# Binding a charged helical face of a bacterial PIG-L family deacetylase

This site on a bacterial PIG-L family deacetylase mixes exposed hydrophobic side chains with acids, bases and amides. A binder must cover the greasy portion while giving the neighboring polar groups partners that compensate for lost water. The binder here is a 67-residue, three-helix miniprotein. All structures and binding effects below are computed, not measured.

Target: MNILAIGAHHDDVELGAGGTLAKLVENDNQVFALTLTNSETHYDIKGIHRLAKIAVTEANEAAKILGLSIVVPPAELIQNVGELSYNTSYMRWIEDLLIEKAIDTVFCHWAYDLNTDHIAASQISITASRHIHKVLMYRSNWYQPKQPFNPCVFSDISTTIDKKRKALLAFESEVNNRGLNWINSFIDYNRTAGFTIGTEYAETFEFVRYTI

Starting binder: GSSSDDDALKEFAAEYYLKKMAEALSKGDEDDLQKYIEQYKKQLGDKYADVGDEAIKRVYEEAEKAQ

Here is the predicted structure of the unmutated complex.
Amino acid sequence: MNILAIGAHHDDVELGAGGTLAKLVENDNQVFALTLTNSETHYDIKGIHRLAKIAVTEANEAAKILGLSIVVPPAELIQNVGELSYNTSYMRWIEDLLIEKAIDTVFCHWAYDLNTDHIAASQISITASRHIHKVLMYRSNWYQPKQPFNPCVFSDISTTIDKKRKALLAFESEVNNRGLNWINSFIDYNRTAGFTIGTEYAETFEFVRYTI
Amino acid sequence: GSSSDDDALKEFAAEYYLKKMAEALSKGDEDDLQKYIEQYKKQLGDKYADVGDEAIKRVYEEAEKAQ
């Protein structure tokens, strides 16, 4: 299988699907990761600034740990954090990428997320993947919108949970800003989700569509 | 449970930062070395302070053996 995982920011696909993506790689599948913004952060009041170059370095290390192949969009399509919006040029470029890489499975952001970059990335991804028969949506935060996340797809990640932990530690700037408890919020959720299906750990998704 | 996952993550974090310290030493990158020492102490907290100091000492000792 050829898989494309799409995120708005470096860390999104690893947070939501890192264990599943690593499992797919271990099962001899080709897994690509695509990030739609430069992932550069500016907290002017706090004086915190993460350069896009640092975010890319961190994502490259995480991808090495998980076995992901990073795809870099054309520079003219990459947008700044907080400014991603649906646009046809990005959608068409991703549609062409899906054909070029013979992608049969897409992971993207949950459509009802509250982060505006995540919402835009989801809209672009779902529209670009309208001819793909396996499209799954992940969460990469714990915001509580009115529409609840409904985990109807479970992936057993018990054999790859340690790779997920190691990959998330590679996002050094996020760990510095948020602490180790940020990582554990996702690992704890993965343990609870695993209990639901009788495994030690699971990742969860909603499907846009899934052909058996 | 969640305390077991906290312990597991702290073990991976310790291993990660110690590896980065060793890499910084081998490159002579003092800024990175201090950064990872600070991250080790910040993320692992006072509970691991004595273990952290001994682990840092071991990183220096292994670097000397590689010369």

Binder helix 1 lies across target Arg165, Leu169 and Leu180, while helix 2 reaches target Glu172, Val175 and Asn176. Each variant edits the template, meaning the best design so far, and is compared with it.

## 1. D6E+L9E+Q43Y

When introduced into the binder, D6E+L9E+Q43Y is predicted to impair binding severely, leaving no reliable pose. In the template, Leu9 sits against target Leu169, Leu180 and Ile183, where a glutamate would probably be costly to bury. The other edits also disturb hydrogen bonds, from binder Asp6 to target Asn184 and binder Gln43 to the target's Val175 backbone. The starting design remains the template.

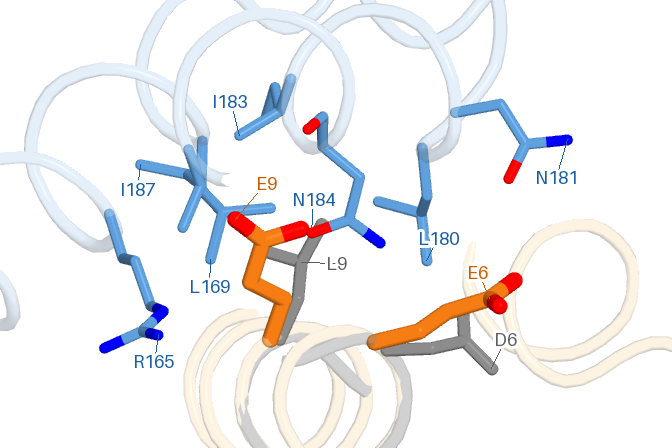
L9E and D6E are overlaid on the template's pose near Leu169, Leu180 and Asn184, with old side chains gray, new ones orange and target residues blue. Each close-up shows one of several predicted models, with close polar atoms joined by dashes; the text counts only contacts that most of the models share.

## 2. D5I+F12I

With D5I+F12I, predicted affinity worsens sharply. Binder Asp5 forms salt bridges with target Arg165 and Arg191 and a hydrogen bond with Tyr201, none of which isoleucine can supply. Binder Phe12 loses the ring that rests on target Asp162, Arg165 and Lys166. The variant cannot be placed confidently, and neither edit is kept.

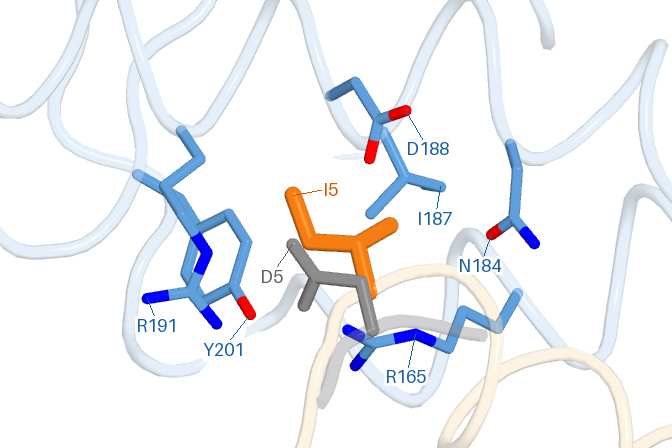
D5I is overlaid on the template's pose beside target Arg165, Arg191 and Tyr201.

## 3. D5E+Y17W+K20R

Modeling suggests that the binder loses much of its affinity upon D5E+Y17W+K20R, with no dependable pose. Glutamate preserves Asp5's charge, but its extra length may misplace the carboxylate between the target arginines. Binder Tyr17 and Lys20 only graze target Val175 and Glu172, though bulkier replacements could also interfere. The template stands.

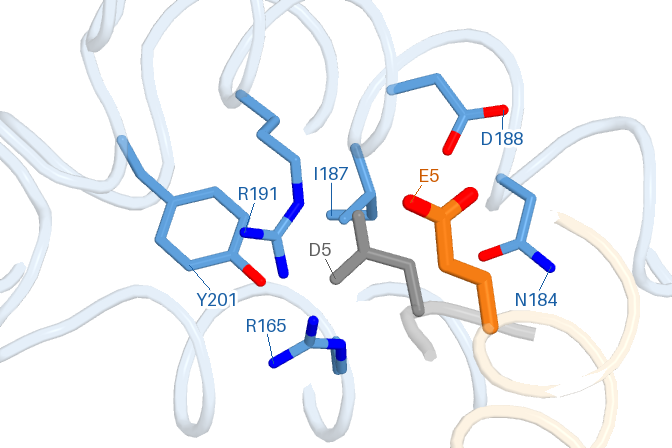
D5E is overlaid on the template's pose among target Arg165, Asp188 and Arg191.

## 4. G1A+A8G

For G1A+A8G, the predicted outcome is a large loss of affinity and an uncertain pose. Contacts explain little: binder Gly1 has no stable partner, and Ala8 just brushes target Arg165. Glycine may loosen helix 1 next to Leu9. Both edits are dropped.

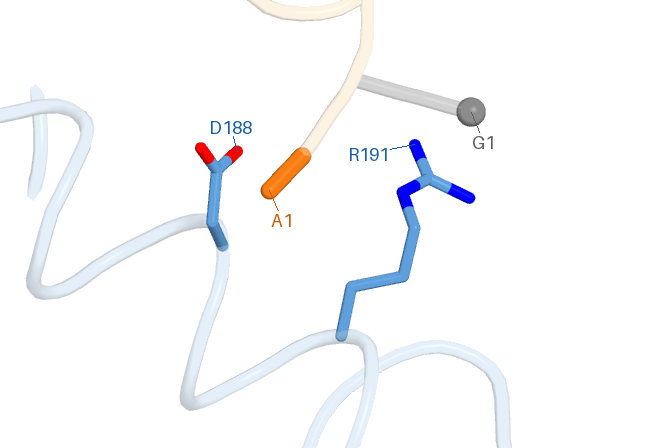
G1A is overlaid on the template's pose near target Asp188 and Arg191.

## 5. F12L+Y16H

In this binder, F12L+Y16H is predicted to improve binding. Leu12 keeps the packing on target Arg165 and Lys166 but gives up Asp162. His16 retains the tyrosine's hydrogen bond to target Glu172 and its contact with Leu169, while leaving Ala170.

Binder Lys20 now forms salt bridges with target Glu61 and Glu172, and binder Lys35 loses its bridge to Glu172. The smaller side chains may let helix 1 settle more favorably, although their contributions cannot be separated. This variant becomes the template.

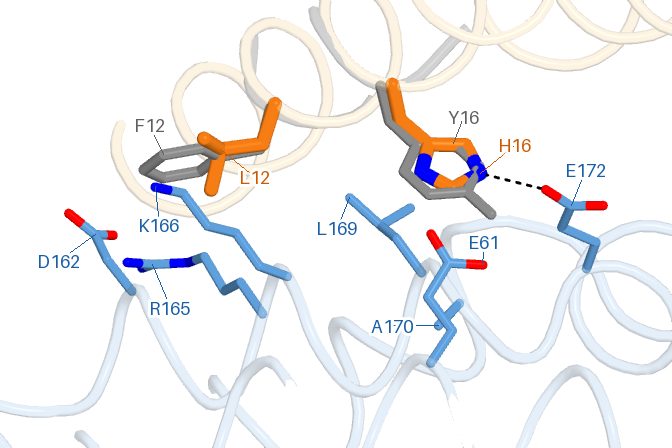
Y16H and F12L are shown with target Arg165, Lys166, Leu169 and Glu172.

## 6. D5M+A13S+K42S

Predicted affinity falls steeply with D5M+A13S+K42S, and no convincing pose emerges. Methionine removes Asp5's charge, while Ser13 brings a hydroxyl to where alanine meets target Leu169 and Leu180. Ser42 is probably too short to reproduce the lysine's hydrogen bonds to target Asn176. None of these edits carries forward.

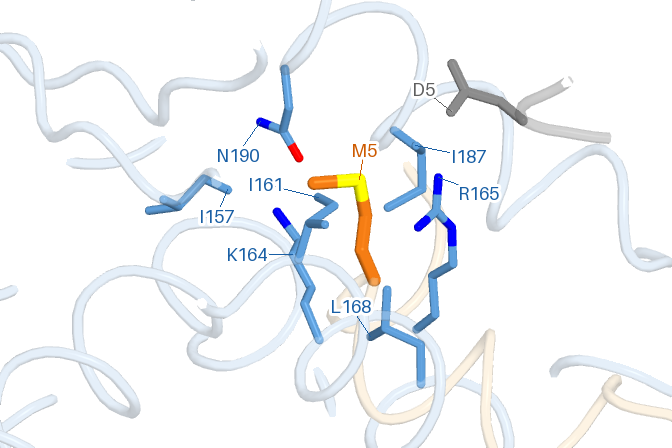
D5M is overlaid on the template's pose with target Ile161, Arg165 and Ile187.

## 7. K20Q+K42A

Modeling suggests that K20Q+K42A costs the binder much of its affinity. Gln20 lacks the charge that pairs with target Glu61 and Glu172, and Ala42 has no side-chain donor for target Asn176. Losing both polar attachments plausibly explains why the pose is unresolved. The template keeps its lysines.

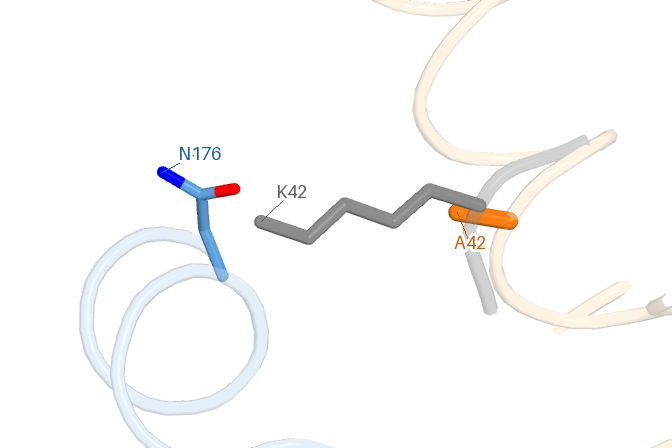
K42A is overlaid on the template's pose beside target Asn176.

## 8. G1R+K20W+Y36R

The prediction for G1R+K20W+Y36R is a large loss of affinity. Binder Arg1 makes a salt bridge with target Asp188, replacing Gly1's backbone hydrogen bond. However, Trp20 abandons both target glutamates to rest on Asn176, and Arg36 loses the tyrosine's hold on target Glu172.

Binder His16 switches its hydrogen bond from Glu172 to Asn176, while binder Gln39 loses its own to Asn176. New packing near target Gly179 and Leu180 apparently cannot offset the disruption around Glu172. The template is unchanged.

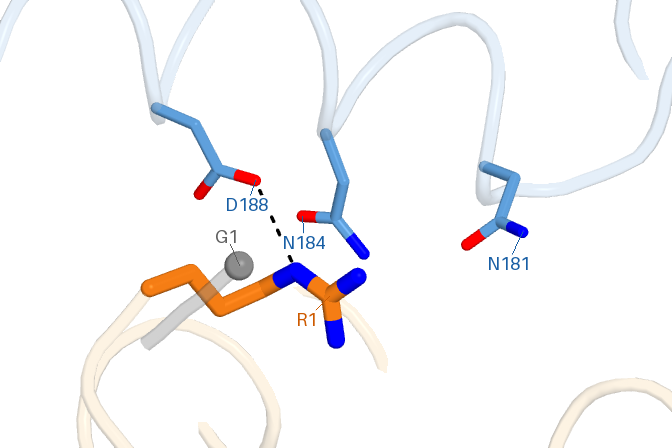
G1R is shown with target Asn181, Asn184 and Asp188.

## 9. D5A+D6L+Q39E

Introducing D5A+D6L+Q39E is expected to impair binding greatly, with no trustworthy pose. The first two edits strip the binder carboxylates that engage the target arginines and Asn184. Glu39 replaces an amide bonded to target Asn176 with an acid that cannot donate a hydrogen bond. The edits are discarded.

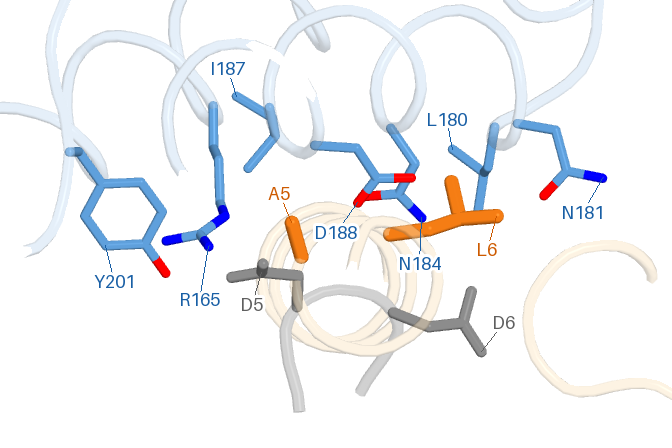
D5A and D6L are overlaid on the template's pose near target Arg165, Asn184 and Tyr201.

## 10. A8T+L33F+E64K

With A8T+L33F+E64K, predicted affinity improves. Binder Thr8 packs against target Arg165, which alanine scarcely reached, so a slightly larger side chain may cover the arginine better. Position 33 in helix 2 and position 64 in helix 3 have no persistent target contact before or after, but could act through the fold or overall charge. No edit is isolated, and all three enter the template.

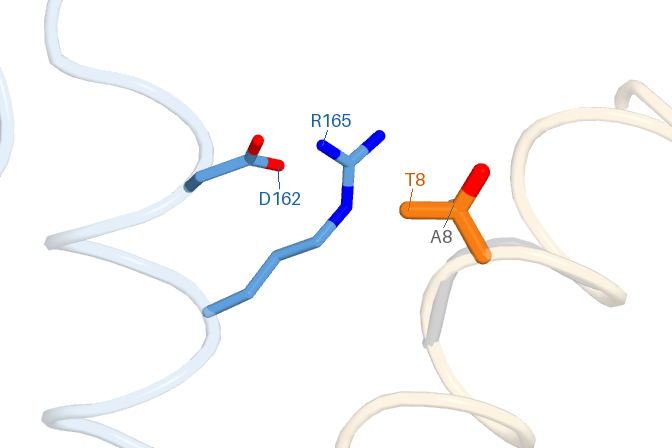
A8T is shown beside target Asp162 and Arg165.

## 11. S4T+K19R+D32L

Modeling suggests that the binder roughly retains its affinity upon S4T+K19R+D32L. Binder Arg19 gains a salt bridge to target Glu61, while positions 4 and 32 stay out of contact. The new pair may be worth little because binder Lys20 already serves that glutamate in the template, which stays as it is.

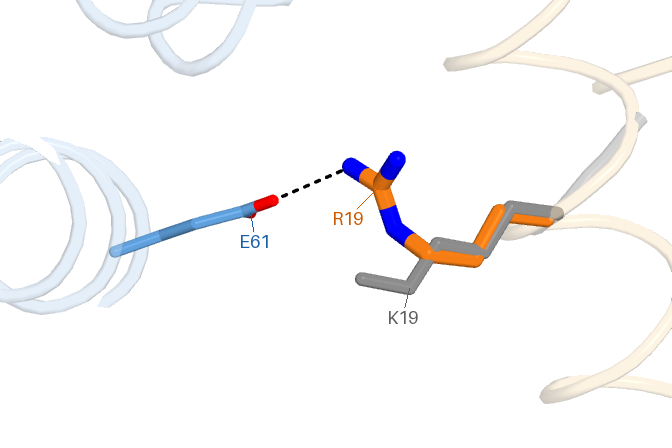
K19R is shown with target Glu61.

## 12. D5N+A13P+K20L

For D5N+A13P+K20L, the predicted outcome is a severe loss of affinity, without a credible pose. Asn5 and Leu20 neutralize the binder's salt-bridging residues at opposite ends of the site. Proline at 13 probably also distorts helix 1 where it crosses the target leucines. The template holds.

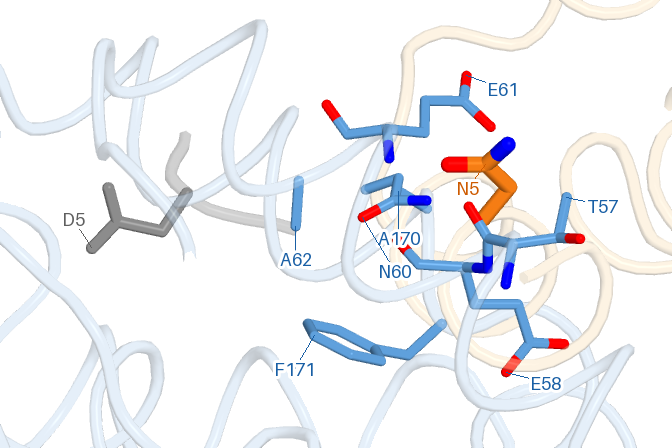
D5N is overlaid on the template's pose, with target Glu58, Glu61 and Phe171 drawn.

## 13. A13V+H16L+Q39H

When introduced together, A13V+H16L+Q39H is predicted to weaken binding drastically, leaving the pose undefined. Branched Val13 may crowd target Leu169 and Leu180. Leu16 cannot replace histidine's hydrogen bond to target Glu172, and His39 changes the geometry of the group facing target Asn176. None is retained.

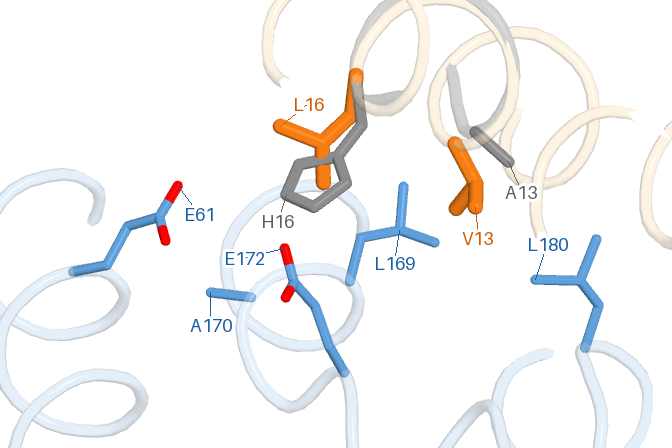
H16L and A13V are overlaid on the template's pose near target Leu169, Glu172 and Leu180.

## 14. L9A+Y17M

Predicted affinity drops heavily with L9A+Y17M, and the binder has no assured placement. Alanine is too small to fill Leu9's space among target Leu169, Leu180 and Ile183. That seems the likelier cause, since binder Tyr17 only skims target Val175, but the edits are not tested apart. The template persists.

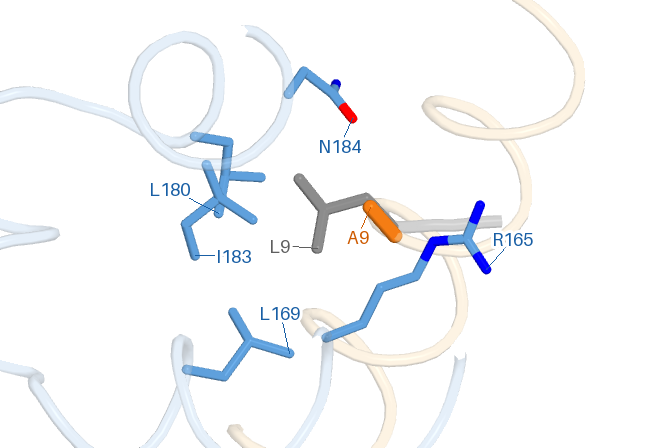
L9A is overlaid on the template's pose among target Leu169, Leu180 and Ile183.

## 15. K42R+Y60R

Modeling suggests that affinity is about the same after K42R+Y60R. Binder Arg42 still donates to the backbone of target Asn176, although the side-chain hydrogen bonds to that asparagine from positions 42 and 39 disappear. Those bonds may therefore be dispensable. Position 60 remains away from the target, and neither edit is adopted.

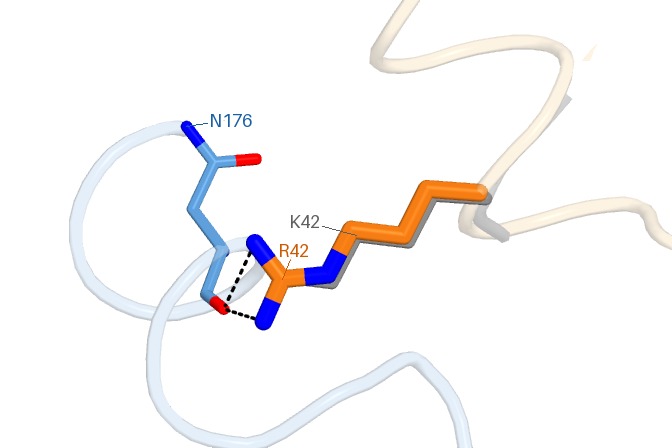
K42R is shown beside target Asn176.

## 16. S3L+K65A

The prediction for S3L+K65A is essentially no change in affinity. Neither binder position, in helix 1 or helix 3, holds a target contact before or after. Binder Leu9 slips off target Asn184 but keeps its hydrophobic partners. The template is not replaced.

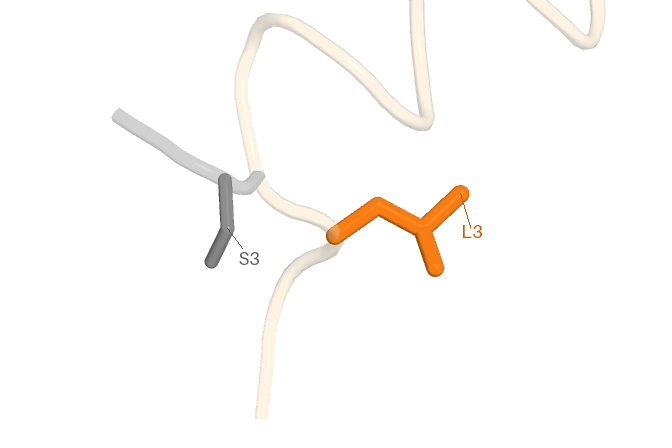
S3L is shown with the template overlaid on the new pose and no target residue close enough to draw.

## 17. S2I+K20R+Y36F

In this binder, S2I+K20R+Y36F has little predicted effect on binding. Arg20 keeps the salt bridge to target Glu172 but not Glu61. Phe36 still packs on Glu172 without the tyrosine's hydrogen bond, suggesting that the ring matters more than the hydroxyl. Ile2 loses serine's faint contact with target Asp188 and Arg191, and binder Leu9 again leaves Asn184. The edits are set aside.

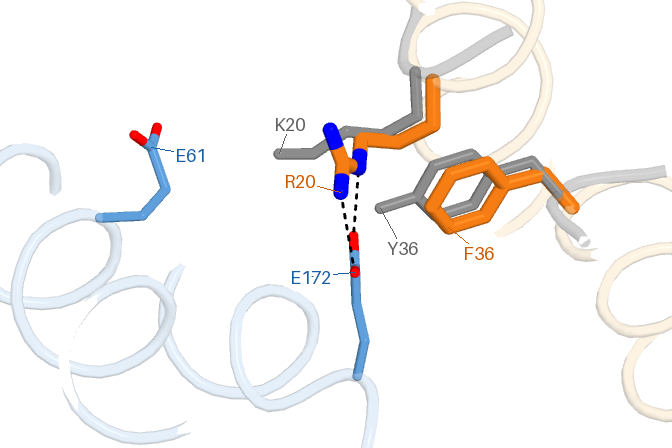
K20R and Y36F are shown with target Glu61 and Glu172.

## 18. D5L+Q43R

With D5L+Q43R, predicted affinity worsens greatly and the pose is unreliable. Leu5 offers no charge to target Arg165 and Arg191. Arg43 may fit poorly where glutamine packs on target Val175 and Leu180 and now hydrogen-bonds to the Leu180 backbone. The template is retained.

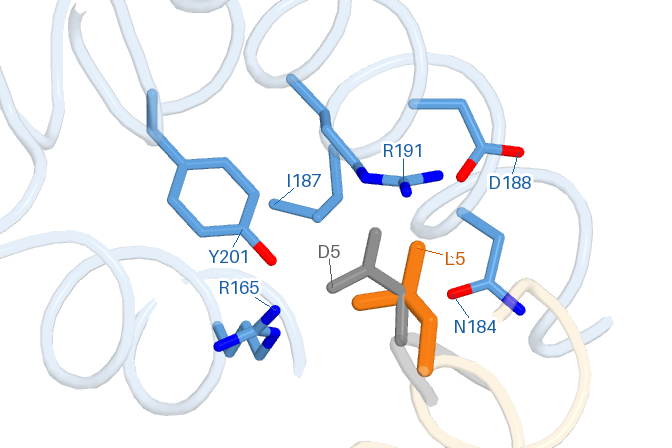
D5L is shown with target Arg165, Arg191 and Tyr201.

## The resulting design

The best design is variant 10, carrying A8T+F12L+Y16H+L33F+E64K. It is predicted to bind far better than the start, with a confidently modeled interface.

Final binder: GSSSDDDTLKELAAEHYLKKMAEALSKGDEDDFQKYIEQYKKQLGDKYADVGDEAIKRVYEEAKKAQ

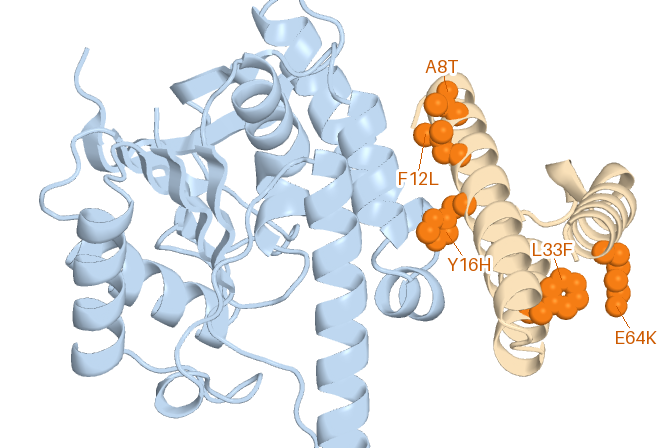
The final complex shows the target in pale blue, the binder in pale orange and side chains that differ from the start as orange spheres.

## What this target wants

The predictions favor a hydrophobic center, with binder Leu9 and a small Ala13 against target Leu169 and Leu180, and Gln43 alongside. At one end, they favor binder Asp5 facing target Arg165 and Arg191, Asp6 at Asn184, and moderate bulk from Thr8 and Leu12 over Arg165. Every variant replacing Asp5 fares far worse, even with glutamate, though each carries other edits.

At the other end, the modeled preference is to surround target Glu172 with binder His16, a positive charge at 20 and an aromatic ring at 36. A long basic side chain at 42 reaches the backbone of target Asn176, with binder Gln39 nearby.

The predictions argue against charging or shrinking position 9, altering Ala13, neutralizing 5 or 20, shortening 42, or putting glycine or proline within helix 1. These are inferences from combined edits. Extra peripheral salt bridges bring no evident predicted gain and do not appear to compensate for disturbing the central contacts.